The starting design was a nanobody (VHH) modelled against coenzyme PQQ synthesis protein D from bacteria. All structures and binding effects described here were computed, and none was measured. Residues are numbered sequentially along each chain, not by an antibody scheme.

Target sequence: MPIRKQGIFVQDIGRETLLYSARERVFHVLNATAKFIWELCDGEHSIEDIEQAVRDNFSMTREYDIAGDVQRTLKFFISKGLLEN

Starting nanobody: QVQLQESGGGLVQAGGSLRLSCAASGNISNIVAMGWYRQAPGKERELVAGIISSGSTIYADSVKGRFTISRDNAKNTVYLQMNSLKPEDTAVYYCAVLKRSDGLTGVSYEYWGQGTQVTVSS

Co-folded model of the target and the binder:
């Protein structure tokens, strides 16, 4: 179950979200869908829970890609040191 | 593949000014932010200033009020106007761009320039 690291600064700017990792000293920009996934990384949702939540809240025109998009986004968060574990 | 070219670095006396430029070329699609980082000897690289596609800006506290980031969208060029320079501003300054990934979820990937030296003498 993905869990956000502490010390990640979050600022909403229009429809996008800026994350700043003090450890890596770089900022990242997330669109609305990636922010939605970020918020579900609270230790209470499995990857499958996150995939279903994305399906329920975003366009179905990309249904066959949703699992791939979610997994890629979680790998991004891990690779940037933004998640525990 | 995006390519970044920094210019404008050099030696300047304390209290002086410099203007850095960074031109993005090559694959410039989906750039969502541009910015400047710096790394002084013996220190970790740190964010100096950033500008996102909406025009909003962010600054490190240490440079706020002295540095101004701006962007020329037609030229895909970001500038850093550095005023009231101090010896502690001495560093290699790196341009960076963030490109949005494709797909339903959009995250950003960073691409870095080679850096330009800024030296502020007392």
């Amino acid at each position: 179950m993905p869990i956000r690291k502490q010390g990640i600064f979050v600022q909403d700017i229009g429809r996008e979200t800026l994350l700043y990792s003090a450890r890596e000293r770089v900022f990242h920009v997330l669109n609305a869908t990636a922010k939605f996934i970020w918020e579900l990384c609270d230790g209470e949702h499995s990857i499958e829970d996150i995939e279903q939540a994305v399906r329920d809240n975003f366009s179905m025109t990309r249904e066959y890609d949703i699992a791939g998009d979610v997994q890629r986004t979680l790998k991004f968060f891990i690779s940037k040191g933004l998640l525990e574990n | 593949q995006v390519q970044l070219q920094e210019s404008g670095g050099g030696l300047v006396q304390a209290g002086g000014s410099l203007r850095l430029s960074c031109a993005a070329s090559g694959n410039i699609s989906n750039i969502v932010a541009m910015g400047w980082y710096r790394q002084a000897p013996g220190k970790e690289r740190e964010l100096v200033a950033g500008i996102i596609s909406s025009g909003s800006t962010i600054y490190a506290d240490s440079v706020k009020g002295r540095f101004t980031i701006s962007r020329d969208n037609a030229k895909n060029t970001v500038y850093l106007q550095m005023n009231s320079l101090k010896p502690e501003d001495t560093a290699v300054y790196y341009c960076a761009v963030l490109k949005r990934s494709d797909g339903l979820t959009g995250v950003s990937y960073e691409y870095w320039g080679q850096g330009t030296q800024v030296t502020v003498s007392s």

The binder's CDR3 ran along the target strand bearing Val29 and Leu30, hydrogen-bonded to the following loop at Asn31, and reached helical residues including Thr33, Asp69, Thr73 and Phe76. Its Arg100 and Glu110 formed salt bridges with target Glu16 and Lys80, respectively. CDR1, CDR2 and the framework covered the target's strands around Phe27. Each variant was made from the best design so far, termed the template, and compared with it.

## Variant 1: G106R

The G106R variant's engagement with the target was predicted to intensify. Arginine preserved this CDR3 position's backbone hydrogen bonds to target Asn31 and added side-chain packing against it, a possible source of the gain. Elsewhere, binder Thr105 gained a backbone bond to target Asp69, while binder Ile52 left target Ile13. This variant became the template.

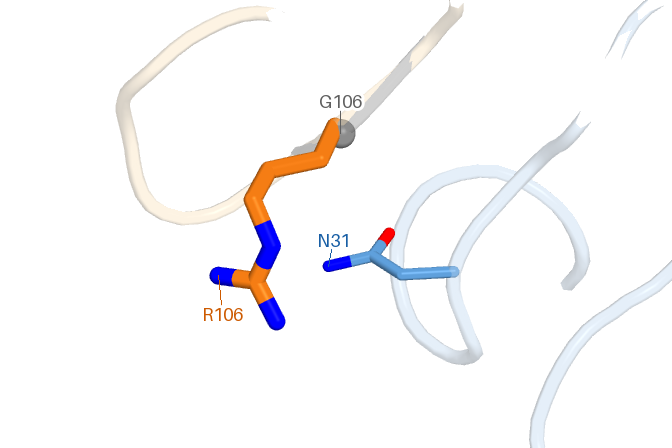
G106R beside target Asn31, with the old side chain gray, the new one orange and target residues blue. Dashes in these pictures mark polar contacts in a single prediction; the text goes by what most predictions agree on, which may be fewer bonds.

## Variant 2: S108D

Carrying S108D, the binder was predicted to bind far worse than the template. Ser108 in CDR3 had packed against target Val29 and hydrogen-bonded to its backbone. With aspartate, no reliable pose emerged, perhaps because a charge is costly so close to the strand.

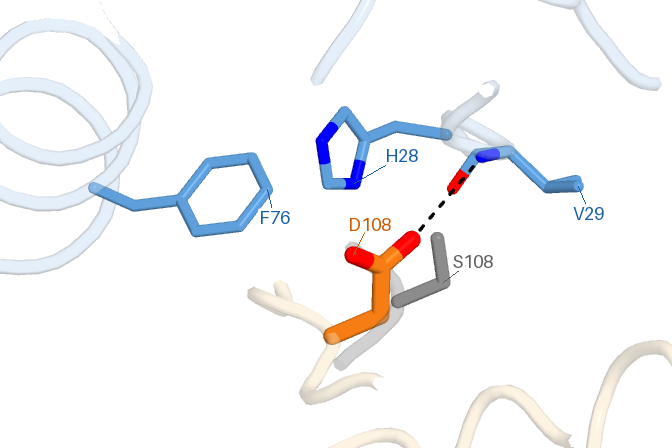
S108D with target His28, Val29 and Phe76.

## Variant 3: E110Q

Predicted affinity was compromised by E110Q. The CDR3 glutamate had formed a salt bridge with target Lys80, whereas glutamine only grazed target Val26 and Phe27. The two side chains are similar in size, suggesting that the charge mattered.

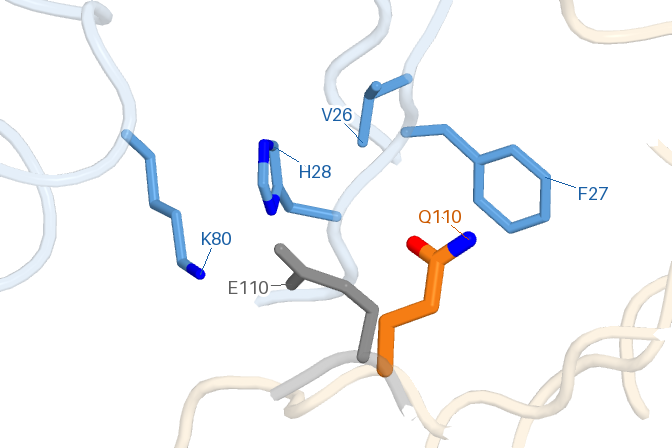
E110Q with target Val26, Phe27, His28 and Lys80.

## Variant 4: L104K

Given L104K, computed binding dropped sharply. Leu104 in CDR3 had rested on target Thr33 and Tyr64, with its backbone bonded to Asn31 and Asp69. The variant could not be placed with confidence, plausibly because this site suits a nonpolar side chain better than a charged one.

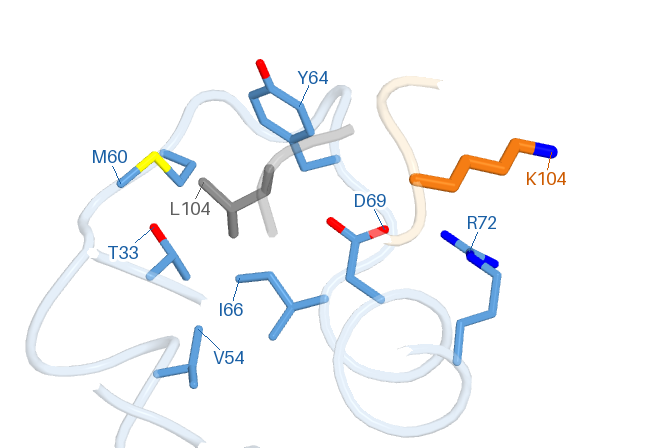
L104K laid onto the earlier design's pose, with target residues including Thr33, Met60, Tyr64 and Asp69.

## Variant 5: T105S

Engagement was predicted to strengthen with T105S. Serine retained the CDR3 threonine's hydrogen bond to target Thr73, backbone bond to Asp69 and packing on Thr33, but gave up Ala34 and Ile37. The hydroxyl thus seemed more useful than the methyl group, although the contacts did not explain the gain. The mutation was carried forward.

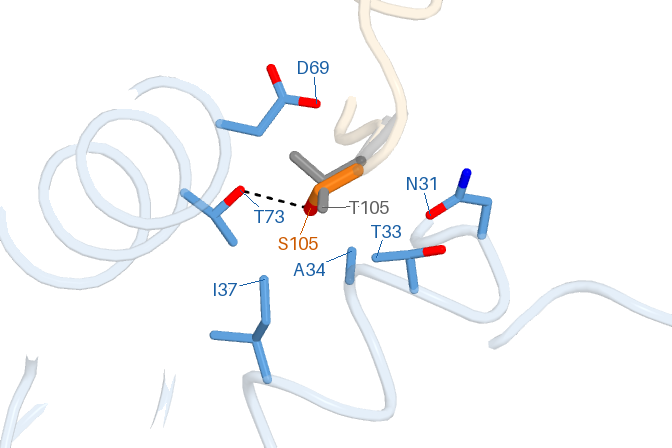
T105S with target Asn31, Thr33, Ala34, Ile37, Asp69 and Thr73.

## Variant 6: S108M

With S108M, the binder was expected to bind much more weakly than the template. Methionine lacks the hydroxyl with which serine bonded to the backbone of target Val29, and its length may be hard to accommodate there. The modelling gave no dependable pose.

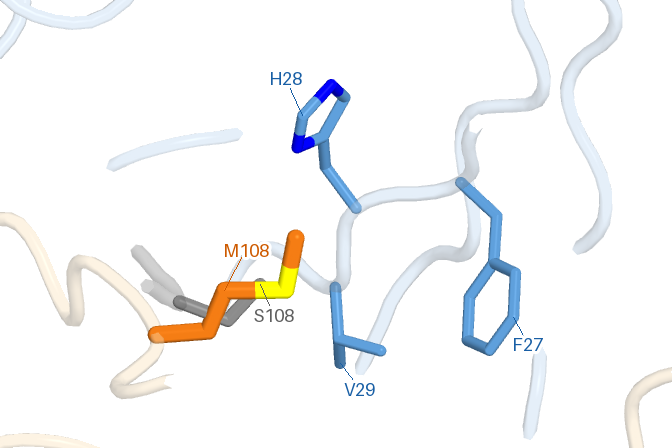
S108M with target Phe27, His28 and Val29.

## Variant 7: S108D

Predicted affinity was severely compromised by S108D, now on the template containing Ser105. Serine's packing and hydrogen bond at target Val29 again gave way to an uncertain pose. Unlike serine, a charged aspartate cannot donate a side-chain hydrogen bond, which may have contributed.

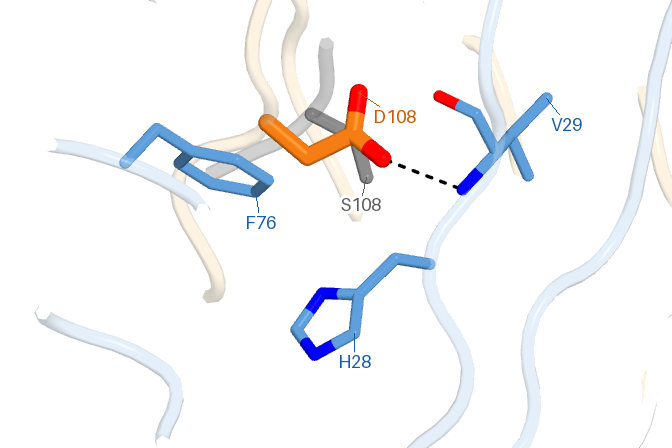
S108D with target His28, Val29 and Phe76.

## Variant 8: Y109K

Modelled binding fell steeply with Y109K. The CDR3 tyrosine had packed against Phe76 on a target helix, but lysine found no lasting contact, and binder Trp112 also lost target Val26. A flexible, charged chain was probably a poor substitute for a ring against this aromatic surface.

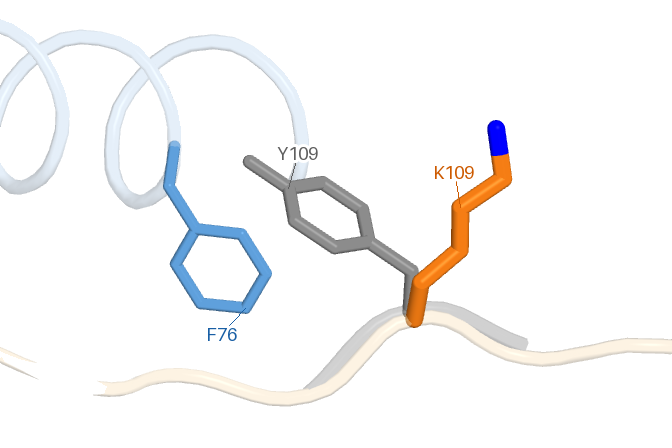
Y109K with target Phe76.

## Variant 9: L98F

The L98F variant's engagement was predicted to fade. Both residues at this CDR3 position packed on target Phe27. Binder Glu46 gained a salt bridge to target Arg25 and binder Leu104 a backbone bond to target Tyr64, while Trp112 lost its contact with target Val26. The larger ring may have shifted the fit, but the contacts gave no clear cause.

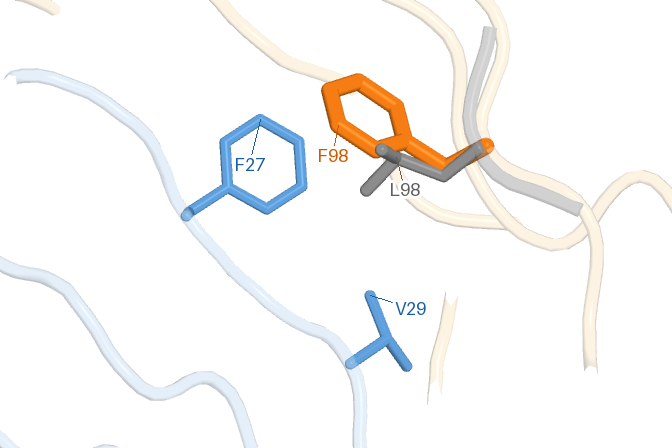
L98F with target Phe27 and Val29.

## Variant 10: S56F

Carrying S56F, the binder was predicted to bind better than the template. Serine at this CDR2 position had touched only target Ile13, whereas phenylalanine spread over Gln11, Ile13 and Leu18, likely burying more of the strands' nonpolar surface. Binder Leu104 also gained packing on target Met60 and traded a backbone bond to Thr33 for one to Tyr64. This variant became the template.

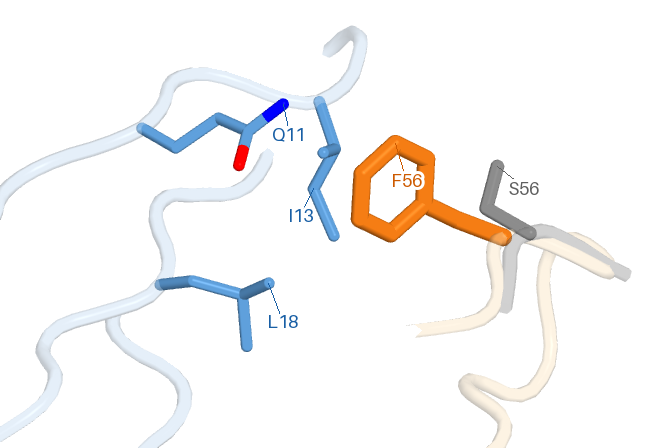
S56F with target Gln11, Ile13 and Leu18.

## Variant 11: S108D

On the template containing Phe56, predicted affinity was reduced by S108D. This time a pose was obtained, in which aspartate kept a hydrogen bond to the target's Val29 backbone, bonded to His28 and packed on His28 and Phe76. The framework gained contacts with target Arg25, but binder Ile58, Tyr109 and Trp112 lost target Phe27, Phe76 and Val26, respectively. Aspartate apparently fitted only at the expense of packing elsewhere.

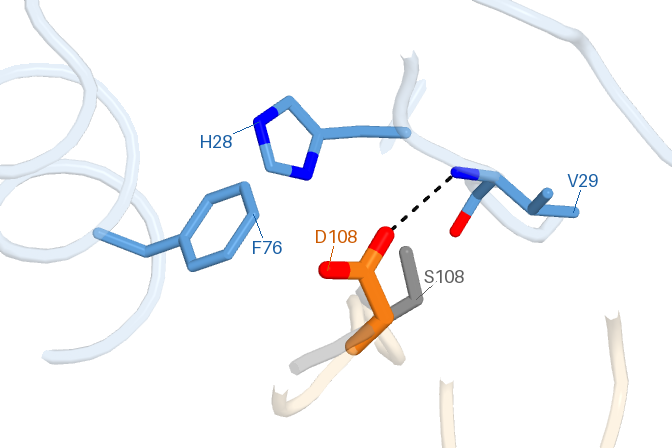
S108D with target His28, Val29 and Phe76.

## Variant 12: S108K

Given S108K, computed binding dropped greatly. Serine's bond to the target's Val29 backbone was not recovered in any trustworthy pose. Together with the aspartate and methionine results, this suggested a site suited to a small, neutral hydroxyl side chain.

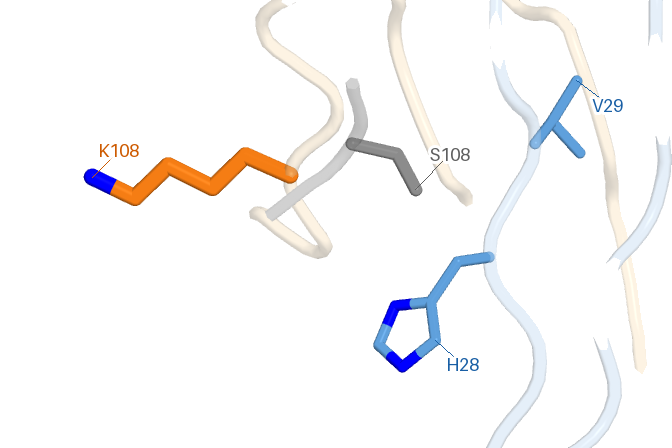
S108K with target His28 and Val29.

## Variant 13: R106G

Engagement was predicted to weaken greatly with the reversion R106G. The backbone bonds to target Asn31 survived, but arginine's packing on it disappeared. Binder Ser105 switched its hydrogen bond from target Thr73 to Asp69, and binder Trp112 lost target Val26. Glycine's flexibility may also have loosened the loop.

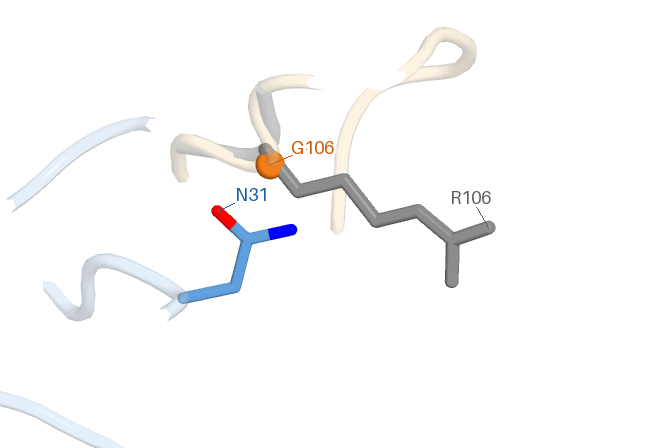
R106G with target Asn31.

## Variant 14: I52V

With I52V, the binder was expected to bind about as well as the template. Isoleucine in CDR2 had reached target Ile13, Leu18 and Phe27, while the shorter valine kept only Ile13. Other binder residues covered this patch, perhaps making the extra reach dispensable. Ile52 was retained.

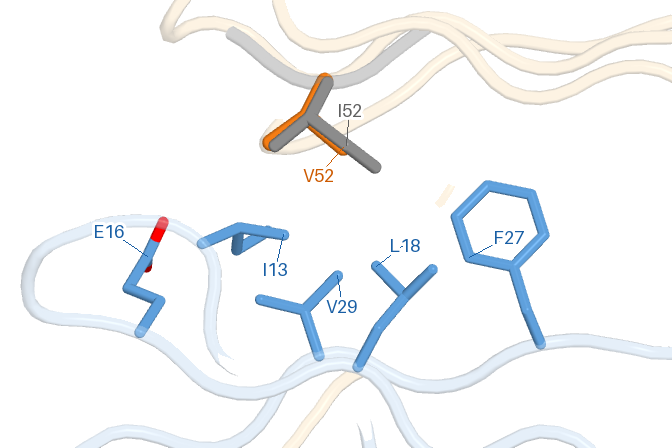
I52V with target Ile13, Glu16, Leu18, Phe27 and Val29.

## Variant 15: V107K

Predicted affinity was heavily compromised by V107K. The CDR3 valine had packed against target Leu30 and Phe76, where a strand meets a helix. Lysine yielded no well-defined pose, consistent with the cost of putting a long, charged side chain into a hydrophobic site.

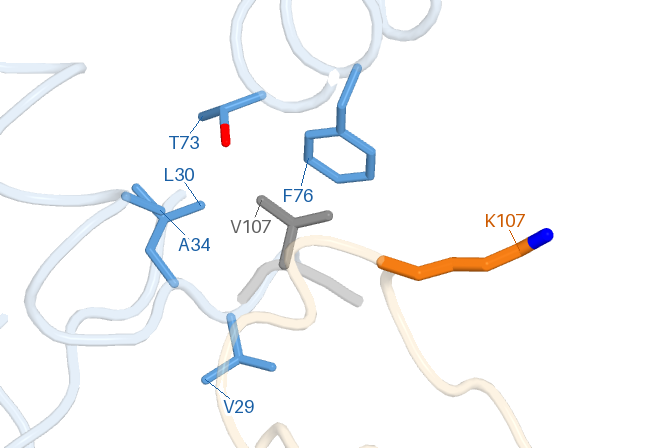
V107K with target Val29, Leu30, Ala34, Thr73 and Phe76.

## Variant 16: L104K

Modelled binding fell sharply with L104K on the current template. Leucine had packed on target Thr33, Met60 and Tyr64 and made backbone bonds to Asn31, Tyr64 and Asp69, whereas lysine merely brushed Asn31. Binder Arg100 and Arg106 found new contacts, but Val32, Phe56 and Ser105 lost packing. This suggested that leucine helped hold the wider interface in place.

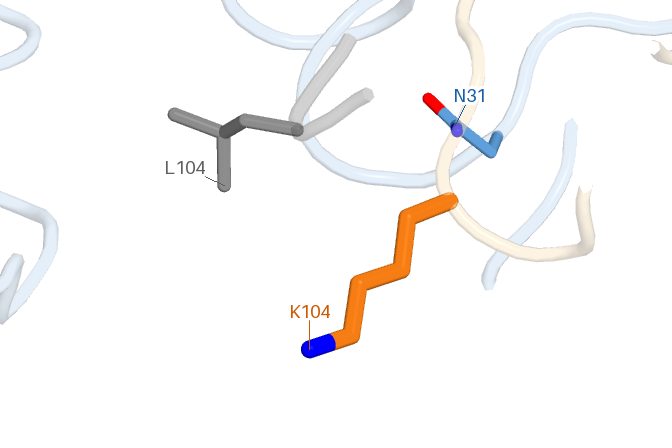
L104K with target Asn31, the old binder laid onto the new pose.

## Variant 17: R106M

The R106M variant's engagement was predicted to decline. Methionine reproduced arginine's backbone bonds and packing at target Asn31, yet binder Glu44 lost its salt bridge to target Arg25, and binder Trp112 left target Val26. The smaller penalty than with glycine suggested that a long side chain helped, but local contacts did not explain arginine's advantage over methionine.

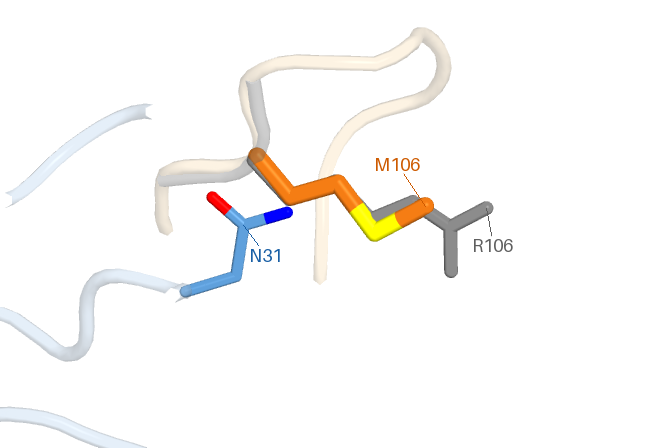
R106M with target Asn31.

## Variant 18: V32I

Carrying V32I, the binder was predicted to bind much like the template. Valine in CDR1 had packed on target Val29, which isoleucine touched only lightly. The exchange of similar branched side chains appeared to be tolerated, and Val32 was kept.

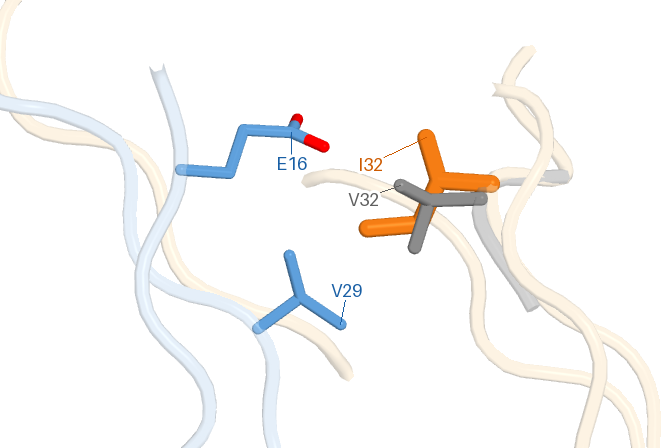
V32I with target Glu16 and Val29.

## Variant 19: E110M

Predicted affinity was greatly diminished by E110M. Methionine removed the charge that had paired with target Lys80, and the pose became uncertain. The penalty exceeded that of glutamine on an earlier template, and both results pointed to a preference for an acidic residue.

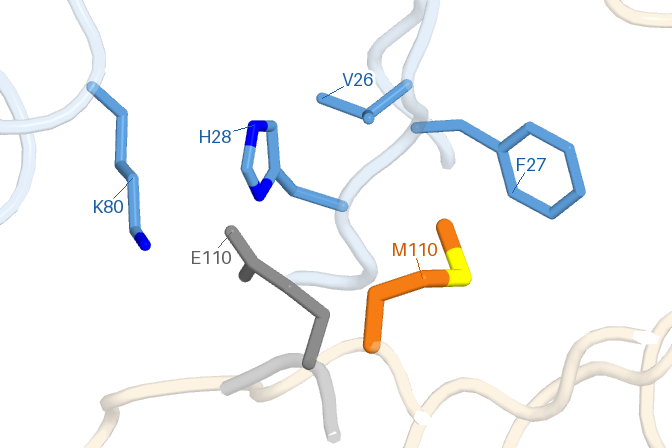
E110M with target Val26, Phe27, His28 and Lys80.

## Final design and target preferences

The best design combined G106R, T105S and S56F. It was predicted to bind far better than the starting nanobody, with a confidently modelled interface.

Final nanobody: QVQLQESGGGLVQAGGSLRLSCAASGNISNIVAMGWYRQAPGKERELVAGIISSGFTIYADSVKGRFTISRDNAKNTVYLQMNSLKPEDTAVYYCAVLKRSDGLSRVSYEYWGQGTQVTVSS

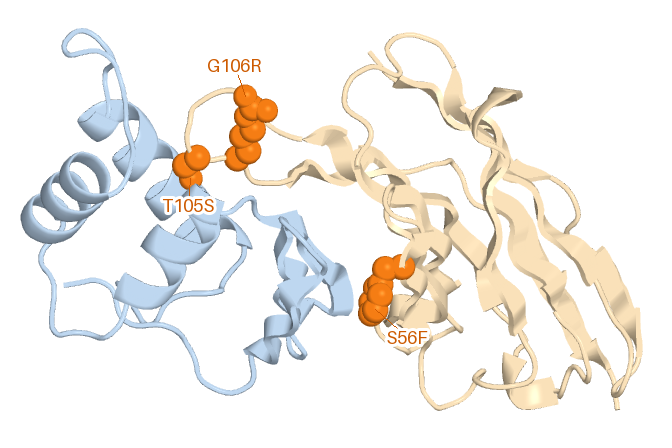
The final complex, with the target pale blue, the binder pale orange and the side chains that differ from the start as orange spheres.

The predictions favored a CDR3 closely fitted to the target from positions 104 to 110. Nonpolar or aromatic packing came from binder Leu104 against target Thr33, Met60 and Tyr64, from Val107 against Leu30 and Phe76, and from Tyr109 against Phe76. Small hydroxyl side chains suited positions 105 and 108, bonding to target Thr73 and the Val29 backbone, respectively. Arginine was preferred at 106, beside target Asn31, and glutamate at 110, opposite target Lys80.

On the target's strands, the predictions favored an aromatic residue at binder position 56 over Gln11, Ile13 and Leu18, and leucine at 98 against Phe27. Positions 32 and 52 accepted either valine or isoleucine. The changes to avoid, by these predictions, were lysine at 104, 107 or 109, a larger or charged residue at 108, glycine or methionine at 106, phenylalanine at 98, and loss of the negative charge at 110.